Engineer: The target is elongation factor 1-beta from a Candidatus Bathyarchaeota archaeon: MILKYFYVYLLSVRLGGLRLAKVVVSLKIFPADINISLEELREKVKSALPSYASIYKFEEEPIAFGLVALIAHVVLPENKAGGVDEVEKSIQNLKDVSDIQTIMVRRV

The starting nanobody, numbered sequentially along its chain, is: QVQLQESGGGLVQAGGSLRLSCAASGSVSKALFMTWYRQAPGKQREWVATMFRRGILMYASSVEGRFTLSRDNAKNTVYLQMNSLKPEDTAVYYCNLFKKGTFYWGQGTQVTVSS

The predicted pose of the binder on its target:
């Protein structure tokens, strides 16, 4: 009887700590074409994300020939199985996206 | 990894034509763009023309109207048709491919336009 409650207590402490952890994935997004509006691309990226993920911020990086890459910093739960892969796939599947490159994955 | 091989260079008289080829030994279907650069002796490498994956073409003002990009996706090859050649077009021409954040370069092909 007492060992059951002690075990439940220890499990609760471990799970509590895990629920606080978040991950930021920084993705460089290459537009499919030079004439793609980055403002429209930002909105499409936001809308494509899974419900558990959100945009922390966007940045821009000039590439060449007037082409500009969009950098998306995406926040999601650390313990979401396959979460980073699902985020990447959702963005890669956009018509206006040619390629993505994962820059960084970090805890926050 | 992608390897690029340029071919089709040579010696030609002013007013003549050449067609350069850039053959890729890997998948070019995911490349965002392919670009021709050129470098004359003692000069910096100069942009010539770019083809984007979705078909947009860009040309340097010095070659627009004389040079034409095209491609054959079955052969993973991009072409640069060079017409009305001038001595100023004399250079080593380089093919470049941008894919997933990486630039890939060929070895270059010499084009010499005599007056």
């Amino acid at each position: 009887m007492i060992l059951k409650y002690f075990y439940v207590y220890l499990l609760s402490v471990r799970l509590g700590g895990l629920r606080l952890a978040k991950v930021v994935v920084s993705l460089k997004i290459f537009p499919a074409d030079i004439n793609i509006s980055l403002e429209e691309l930002r909105e499409k990226v936001k809308s494509a994300l899974p419900s558990y993920a959100s945009i922390y911020k966007f940045e821009e990086e000039p590439i060449a020939f007037g082409l500009v890459a969009l950098i998306a910093h995406v926040v999601l739960p650390e313990n979401k199985a396959g979460g980073v892969d699902e985020v990447e796939k959702s963005i890669q599947n956009l018509k206006d996206v040619s390629d993505i490159q994962t820059i960084m994955v970090r805890r926050v | 990894q992608v390897q690029l091989q340029e071919s089709g260079g040579g010696l030609v008289q002013a007013g003549g034509s050449l067609r350069l080829s850039c053959a890729a030994s890997g998948s070019v279907s995911k490349a965002l763009f392919m670009t021709w650069y050129r470098q004359a002796p003692g000069k910096q490498r100069e942009w010539v023309a770019t083809m984007f994956r979705r078909g947009i073409l860009m040309y340097a003002s010095s070659v627009e109207g004389r040079f034409t990009l095209s491609r054959d996706n079955a052969k993973n090859t991009v072409y640069l048709q060079m017409n009305s050649l001038k001595p100023e077009d004399t250079a080593v021409y380089y093919c470049n491919l941008f894919k997933k954040g990486t630039f890939y370069w060929g070895q270059g092909t010499q084009v010499t336009v005599s007056s």

Analyst: Every structure and effect described here is computed by a predictive model, not measured.

Engineer: The first candidate is Phe33Leu, in the binder's CDR1, where the phenylalanine rests against the target's Phe65 and Leu67. How does this replacement alter the interaction?

Analyst: The predicted interaction is enhanced, so this candidate becomes the reference, the design that later replacements build on and are compared with. Leucine keeps both target partners. It probably fits this hydrophobic patch more comfortably than a rigid ring does.

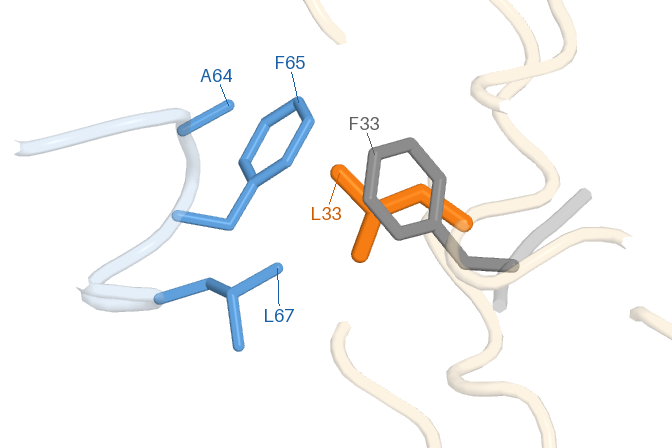
Phe33Leu beside the target's Phe65 and Leu67, with the old side chain gray, the new one orange and target residues blue. Dashes in these pictures mark polar contacts in a single prediction; the description keeps to bonds found in a majority of the models.

Engineer: The binder's Phe103, in CDR3, lies against the target's Ile63. What is the verdict on Phe103Leu?

Analyst: Strongly detrimental in the prediction, so Phe103 stays. The model no longer places the binder reliably, leaving no new contacts to read. The broad ring may be needed to cover Ile63 or to support CDR3 itself.

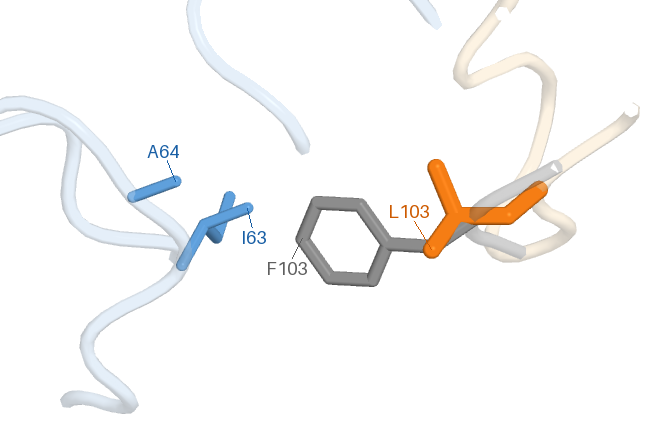
Phe103Leu with the target's Ile63 and Ala64.

Engineer: Take Thr50Ile and Phe98Ile together. The binder's Thr50, in CDR2, meets the target's Phe65, while its Phe98, in CDR3, meets the target's Phe30 and Ile63. How would you classify the effect on affinity?

Analyst: As severely detrimental to predicted affinity, and neither is kept. No dependable binding arrangement emerges. Losing the ring that spans Phe30 and Ile63 could leave a gap, but the two replacements' effects cannot be separated.

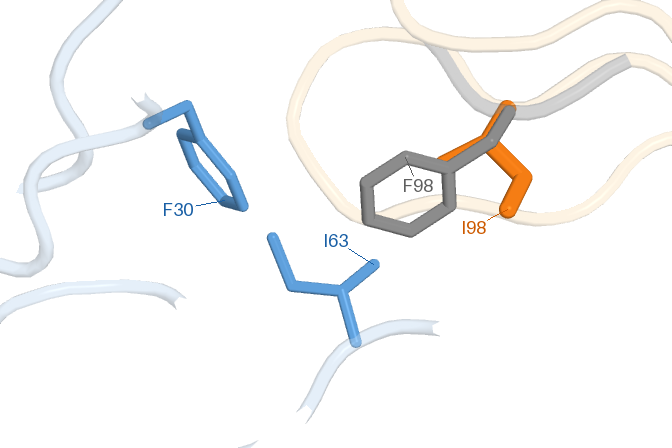
Phe98Ile with the target's Phe30 and Ile63.

Engineer: In CDR2, the binder's Phe52 contacts the target's Ile34. Would Phe52Ile count as affinity-maturing?

Analyst: No, it is expected to erode affinity, so the reference stands. Isoleucine still reaches Ile34, and the binder's Met58 gains contact with the target's Phe65, but the binder's Arg54 loses its hydrogen bond to the target's Lys95 backbone. The smaller side chain may let the loop settle differently.

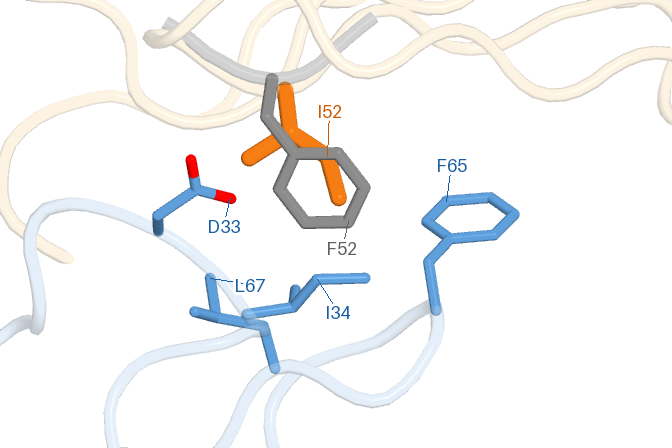
Phe52Ile with the target's Asp33, Ile34, Phe65 and Leu67.

Engineer: That same CDR2 Arg54 touches the target's Ala32 in the reference, besides bonding to the Lys95 backbone. Is binding worse or better with Arg54Asn?

Analyst: It is predicted to be better, and this becomes the reference. Asn54 sits against the target's Asp33 and hydrogen-bonds to it through its own backbone. The binder's Phe98 also reaches the target's Leu67, while the binder's Arg53 eases away from the target's Ser98. A shorter residue plausibly lets CDR2 nestle against the Asp33 loop, outweighing the lost bond to Lys95.

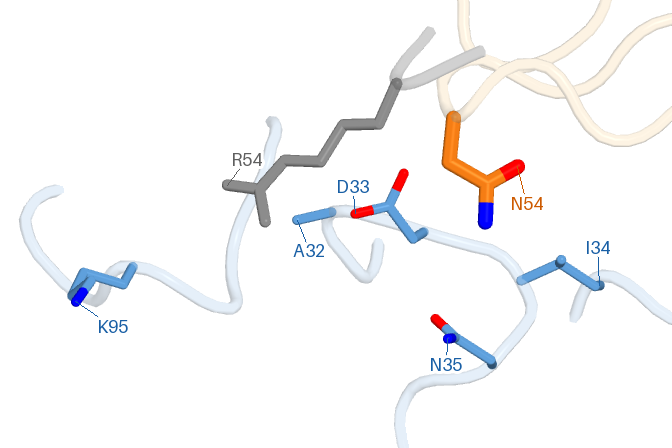
Arg54Asn with the target's Ala32, Asp33, Ile34 and Lys95.

Engineer: Next door, the binder's Arg53 now only grazes the target's Ala32, Asp33 and Ser98. What does Arg53Ala do to the interaction?

Analyst: The modelled interaction is diminished, so arginine remains. Alanine retains just a faint touch on Ala32, and the binder's Asn54 loses its backbone bond to Asp33. Despite its light contacts, arginine may help position the loop, perhaps through attraction to that acidic target residue.

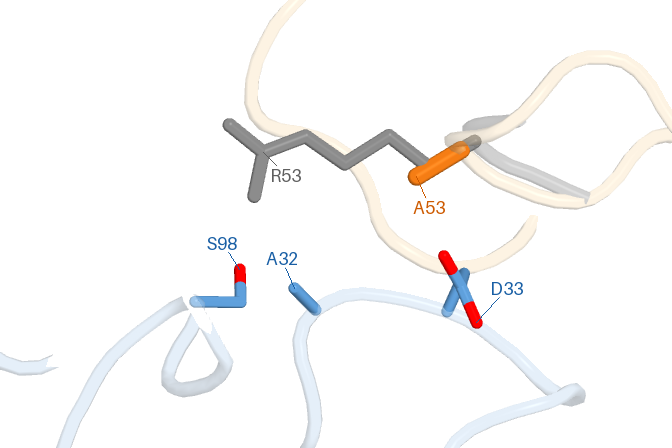
Arg53Ala with the target's Ala32, Asp33 and Ser98.

Engineer: The binder's Leu32, in CDR1, leans on the target's Phe30 and Leu67, and its Lys100, in CDR3, lies along the target's Asp99. Your verdict on Leu32Gln with Lys100Asn?

Analyst: Detrimental, according to the model, and both are dropped. Gln32 touches Leu67 and the target's Ser98 but gives up Phe30. Asn100 still meets Asp99, and the binder's Arg53 gains a hydrogen bond to Ser98. Making a hydrophobic contact polar could be costly, as could removing a positive charge beside an aspartate. This pair doesn't distinguish them.

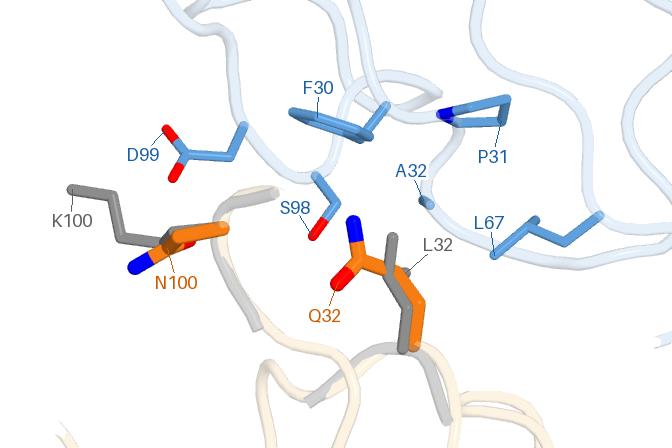
Leu32Gln and Lys100Asn with the target's Phe30, Leu67, Ser98 and Asp99.

Engineer: In the current reference, the binder's Phe52 touches both Ile34 and Phe65 on the target. Is Phe52Leu enhancing, neutral or detrimental?

Analyst: Heavily detrimental to computed affinity, so phenylalanine is retained. Leucine holds Ile34 but misses Phe65, and the backbone bond from the binder's Asn54 to the target's Asp33 disappears. Both aliphatic replacements here cost the neighboring position 54 a hydrogen bond, suggesting that the ring braces CDR2 as well as filling space.

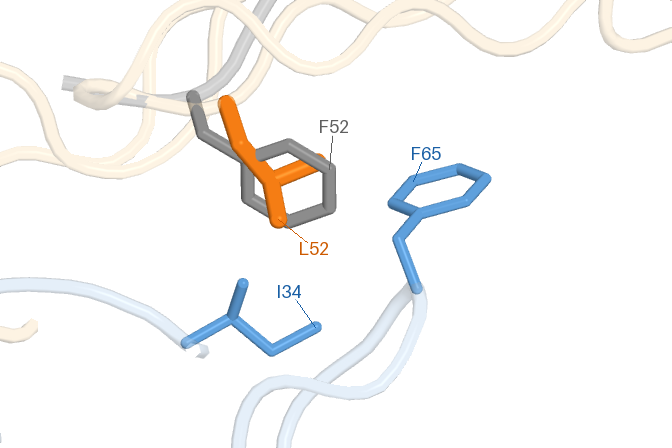
Phe52Leu with the target's Ile34 and Phe65.

Engineer: The binder's Asn54 has that backbone bond and a close contact with the target's Asp33. Would Asn54Thr mature affinity?

Analyst: No, predicted affinity falls, and Asn54 stays. Threonine still touches and hydrogen-bonds to Asp33, but the binder's Phe52 loses the target's Phe65, and its Phe98 loses the target's Leu67. Being short and polar seems insufficient. Asparagine may permit a loop shape that keeps those rings seated.

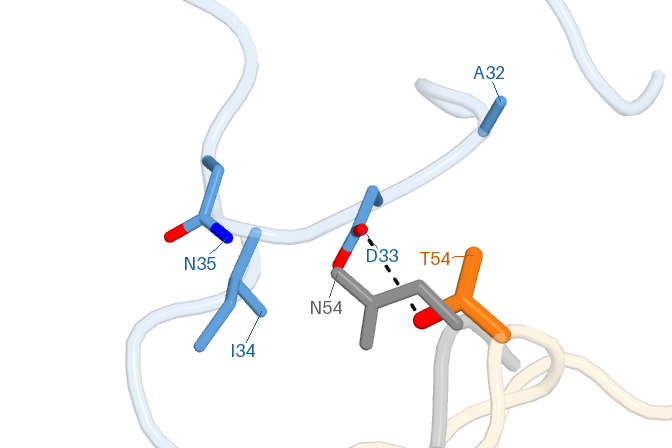
Asn54Thr with the target's Ala32, Asp33, Ile34 and Asn35.

Engineer: In CDR1, the binder's Leu32 contacts the target's Phe30 and Leu67, and its Leu33 contacts Phe65 and Leu67. Is binding worse or better with Leu32Phe plus Leu33Ile?

Analyst: Much worse, as modelled, so both leucines remain. The binder's position on the target becomes uncertain. Both replacements are hydrophobic, which points to shape: a bulkier ring at 32, branching next to the backbone at 33, or both.

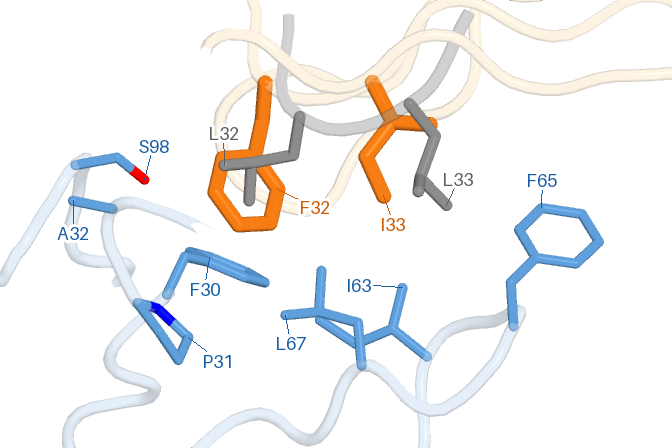
Leu32Phe and Leu33Ile with the target's Phe30, Phe65 and Leu67.

Engineer: Now pair Leu33Ile with Thr35Arg, also in CDR1. Both existing binder residues touch the target's Phe65, and Leu33 also touches Leu67. How does the interaction change?

Analyst: It is sharply diminished in the prediction, with no trustworthy placement, and neither is adopted. A long, charged arginine would probably be hard to accommodate against Phe65. Leu33Ile is common to this candidate and the previous one, which makes it suspect, but it is not tested alone.

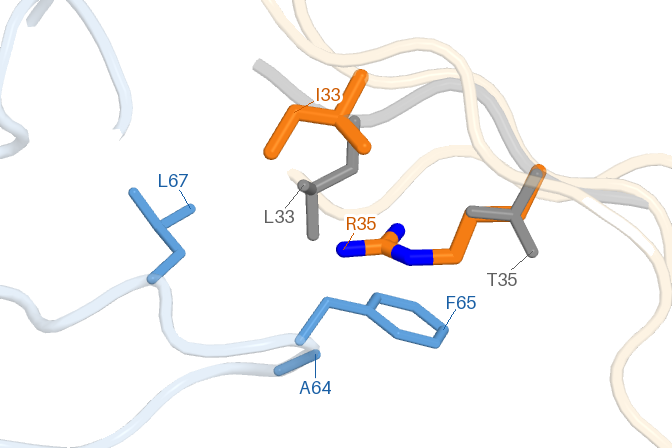
Leu33Ile and Thr35Arg overlaid on the reference's pose, with the target's Ala64, Phe65 and Leu67.

Engineer: What is the verdict on Leu33Thr alone, at that same binder contact with the target's Phe65 and Leu67?

Analyst: Predicted to be highly detrimental, so Leu33 stays. The model cannot settle on a complex. Threonine is shorter and more polar, and it branches at the first side-chain carbon, as isoleucine does. Leucine and phenylalanine both branch farther out, so this site may want hydrophobic reach without crowding near the backbone.

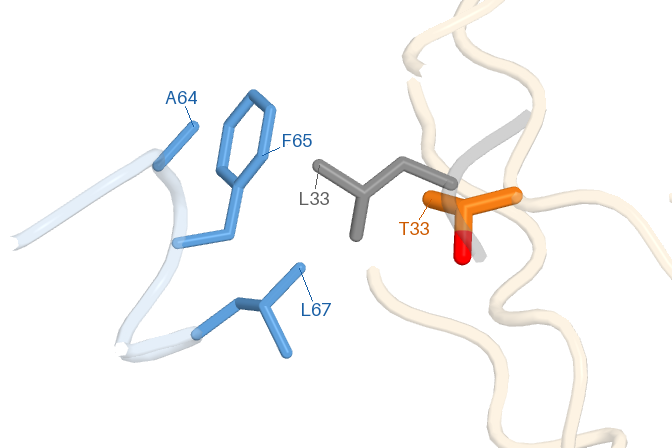
Leu33Thr overlaid on the reference's pose, with the target's Ala64, Phe65 and Leu67.

Engineer: The binder's Thr50 sits against the target's Phe65, and its Gly101, in CDR3, just brushes the target's Phe30 and Gln101. How would you classify Thr50Lys with Gly101Leu?

Analyst: Very detrimental to expected affinity, so the reference is unchanged. Again there is no reliable arrangement to inspect. Lysine might bury a charge against Phe65, and leucine might crowd a turn that depends on glycine. Either could be responsible.

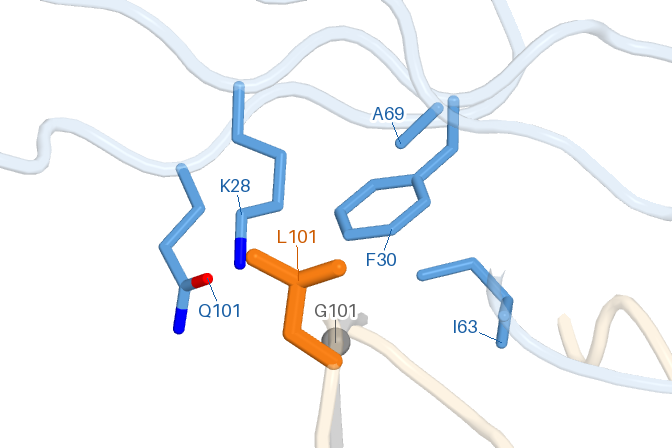
Gly101Leu overlaid on the reference's pose, with the target's Phe30, Ile63 and Gln101.

Engineer: Consider Lys30Arg with Thr50Leu. The binder's Lys30, in CDR1, has no lasting target contact, while Thr50 touches the target's Phe65. Is this pair affinity-maturing?

Analyst: Yes, it is predicted to mature affinity, and both enter the reference. Arg30 forms a salt bridge with the target's Asp99, and Leu50 lies against Phe65, although the binder's Leu33 loses the target's Leu67. The charge pair and a more hydrophobic partner for Phe65 could each help, but neither is isolated. The earlier isoleucine and lysine at 50 also came with other replacements, so they cannot settle the question.

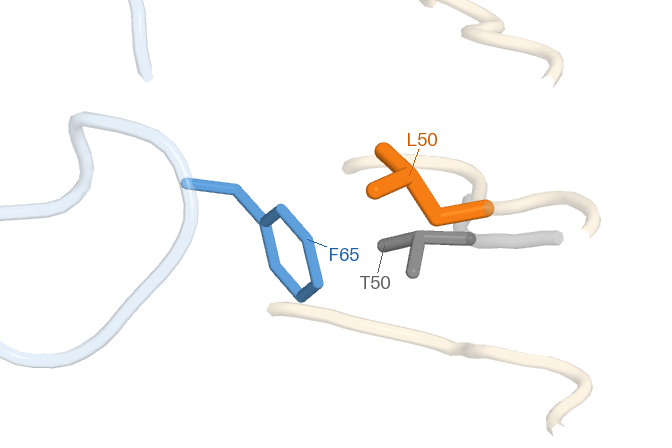
Thr50Leu with the target's Phe65.

Engineer: The binder's Ser29, in CDR1, makes no consistent contact with the target. Is binding worse or better with Ser29Ala?

Analyst: Neither; predicted binding is about the same, and the reference keeps serine. Alanine doesn't engage the target either, so the hydroxyl probably contributes little.

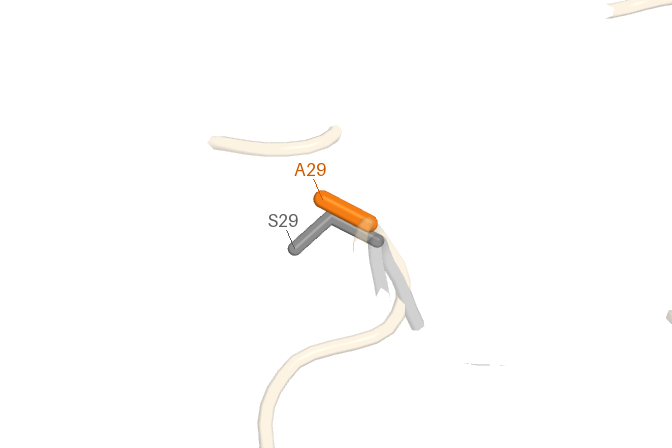
Ser29Ala, with no target residue near enough to be drawn.

Engineer: Combine Ser29Ala, at that non-contacting position, with Ile56Ser in CDR2, where the binder's isoleucine only skims the target's Ile34. How does this alter the interaction?

Analyst: The computed interaction is essentially unaltered, and neither is carried forward. Ala29 remains out of contact, and Ser56 skims Ile34 much as isoleucine does. Since Ser29Ala alone is neutral, position 56 appears tolerant too.

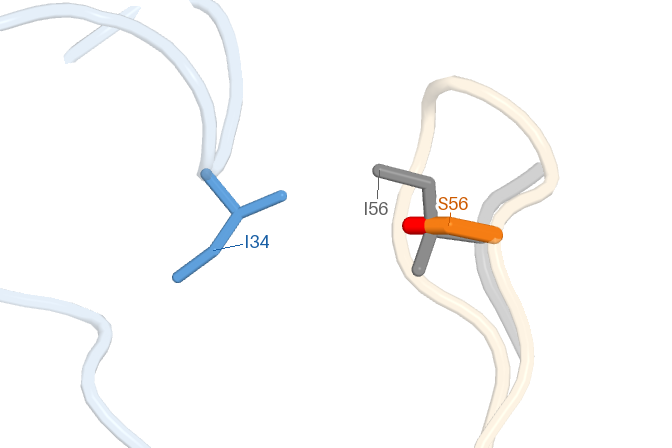
Ile56Ser with the target's Ile34.

Engineer: Which design is best overall?

Analyst: The one carrying Lys30Arg, Phe33Leu, Thr50Leu and Arg54Asn. It is predicted to bind far better than the starting nanobody, and its interface is modelled with confidence.

Its sequence is: QVQLQESGGGLVQAGGSLRLSCAASGSVSRALLMTWYRQAPGKQREWVALMFRNGILMYASSVEGRFTLSRDNAKNTVYLQMNSLKPEDTAVYYCNLFKKGTFYWGQGTQVTVSS

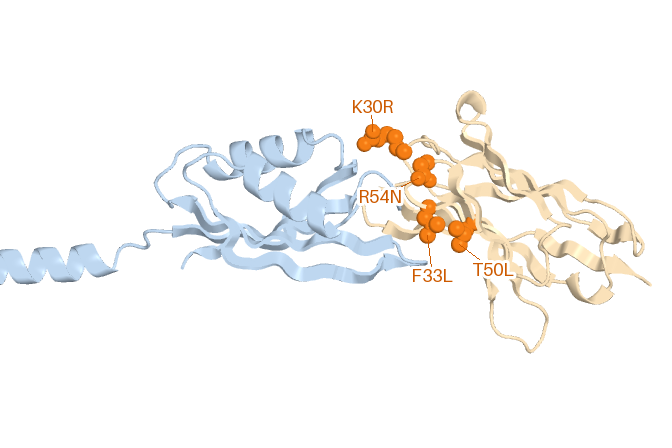
The whole final complex, with the target pale blue, the binder pale orange and side chains that differ from the start shown as orange spheres.

Engineer: What does this target want from a binder?

Analyst: The predictions favor well-fitted hydrophobic cover for the target's Phe65, Phe30, Ile63 and Leu67. The binder's Leu33, Thr35, framework Trp47, Leu50 and Phe52 surround Phe65, with Phe52 also reaching the target's Ile34. The binder's Leu32 and Phe98 share Phe30 and Leu67, while its Phe98 and Phe103 cover Ile63. Rings are preferred at binder positions 52 and 103, and possibly 98, whereas leucine is preferred at 33.

Around that core, they favor the binder's Asn54 against the target's Asp33, with Arg53 retained beside it. Positive side chains appear to suit the target's Asp99, where the binder's Arg30 forms a salt bridge and its Lys100 lies alongside, also bonding through its backbone to the target's Gln101. Binder positions 29 and 56 seem to have latitude.

The predictions argue against trimming those preferred rings, threonine at binder positions 33 or 54, and alanine at 53. On the weaker evidence of paired replacements, they also discourage charges facing Phe65, isoleucine at 33, glutamine or phenylalanine at 32, and bulk in place of the binder's Gly101.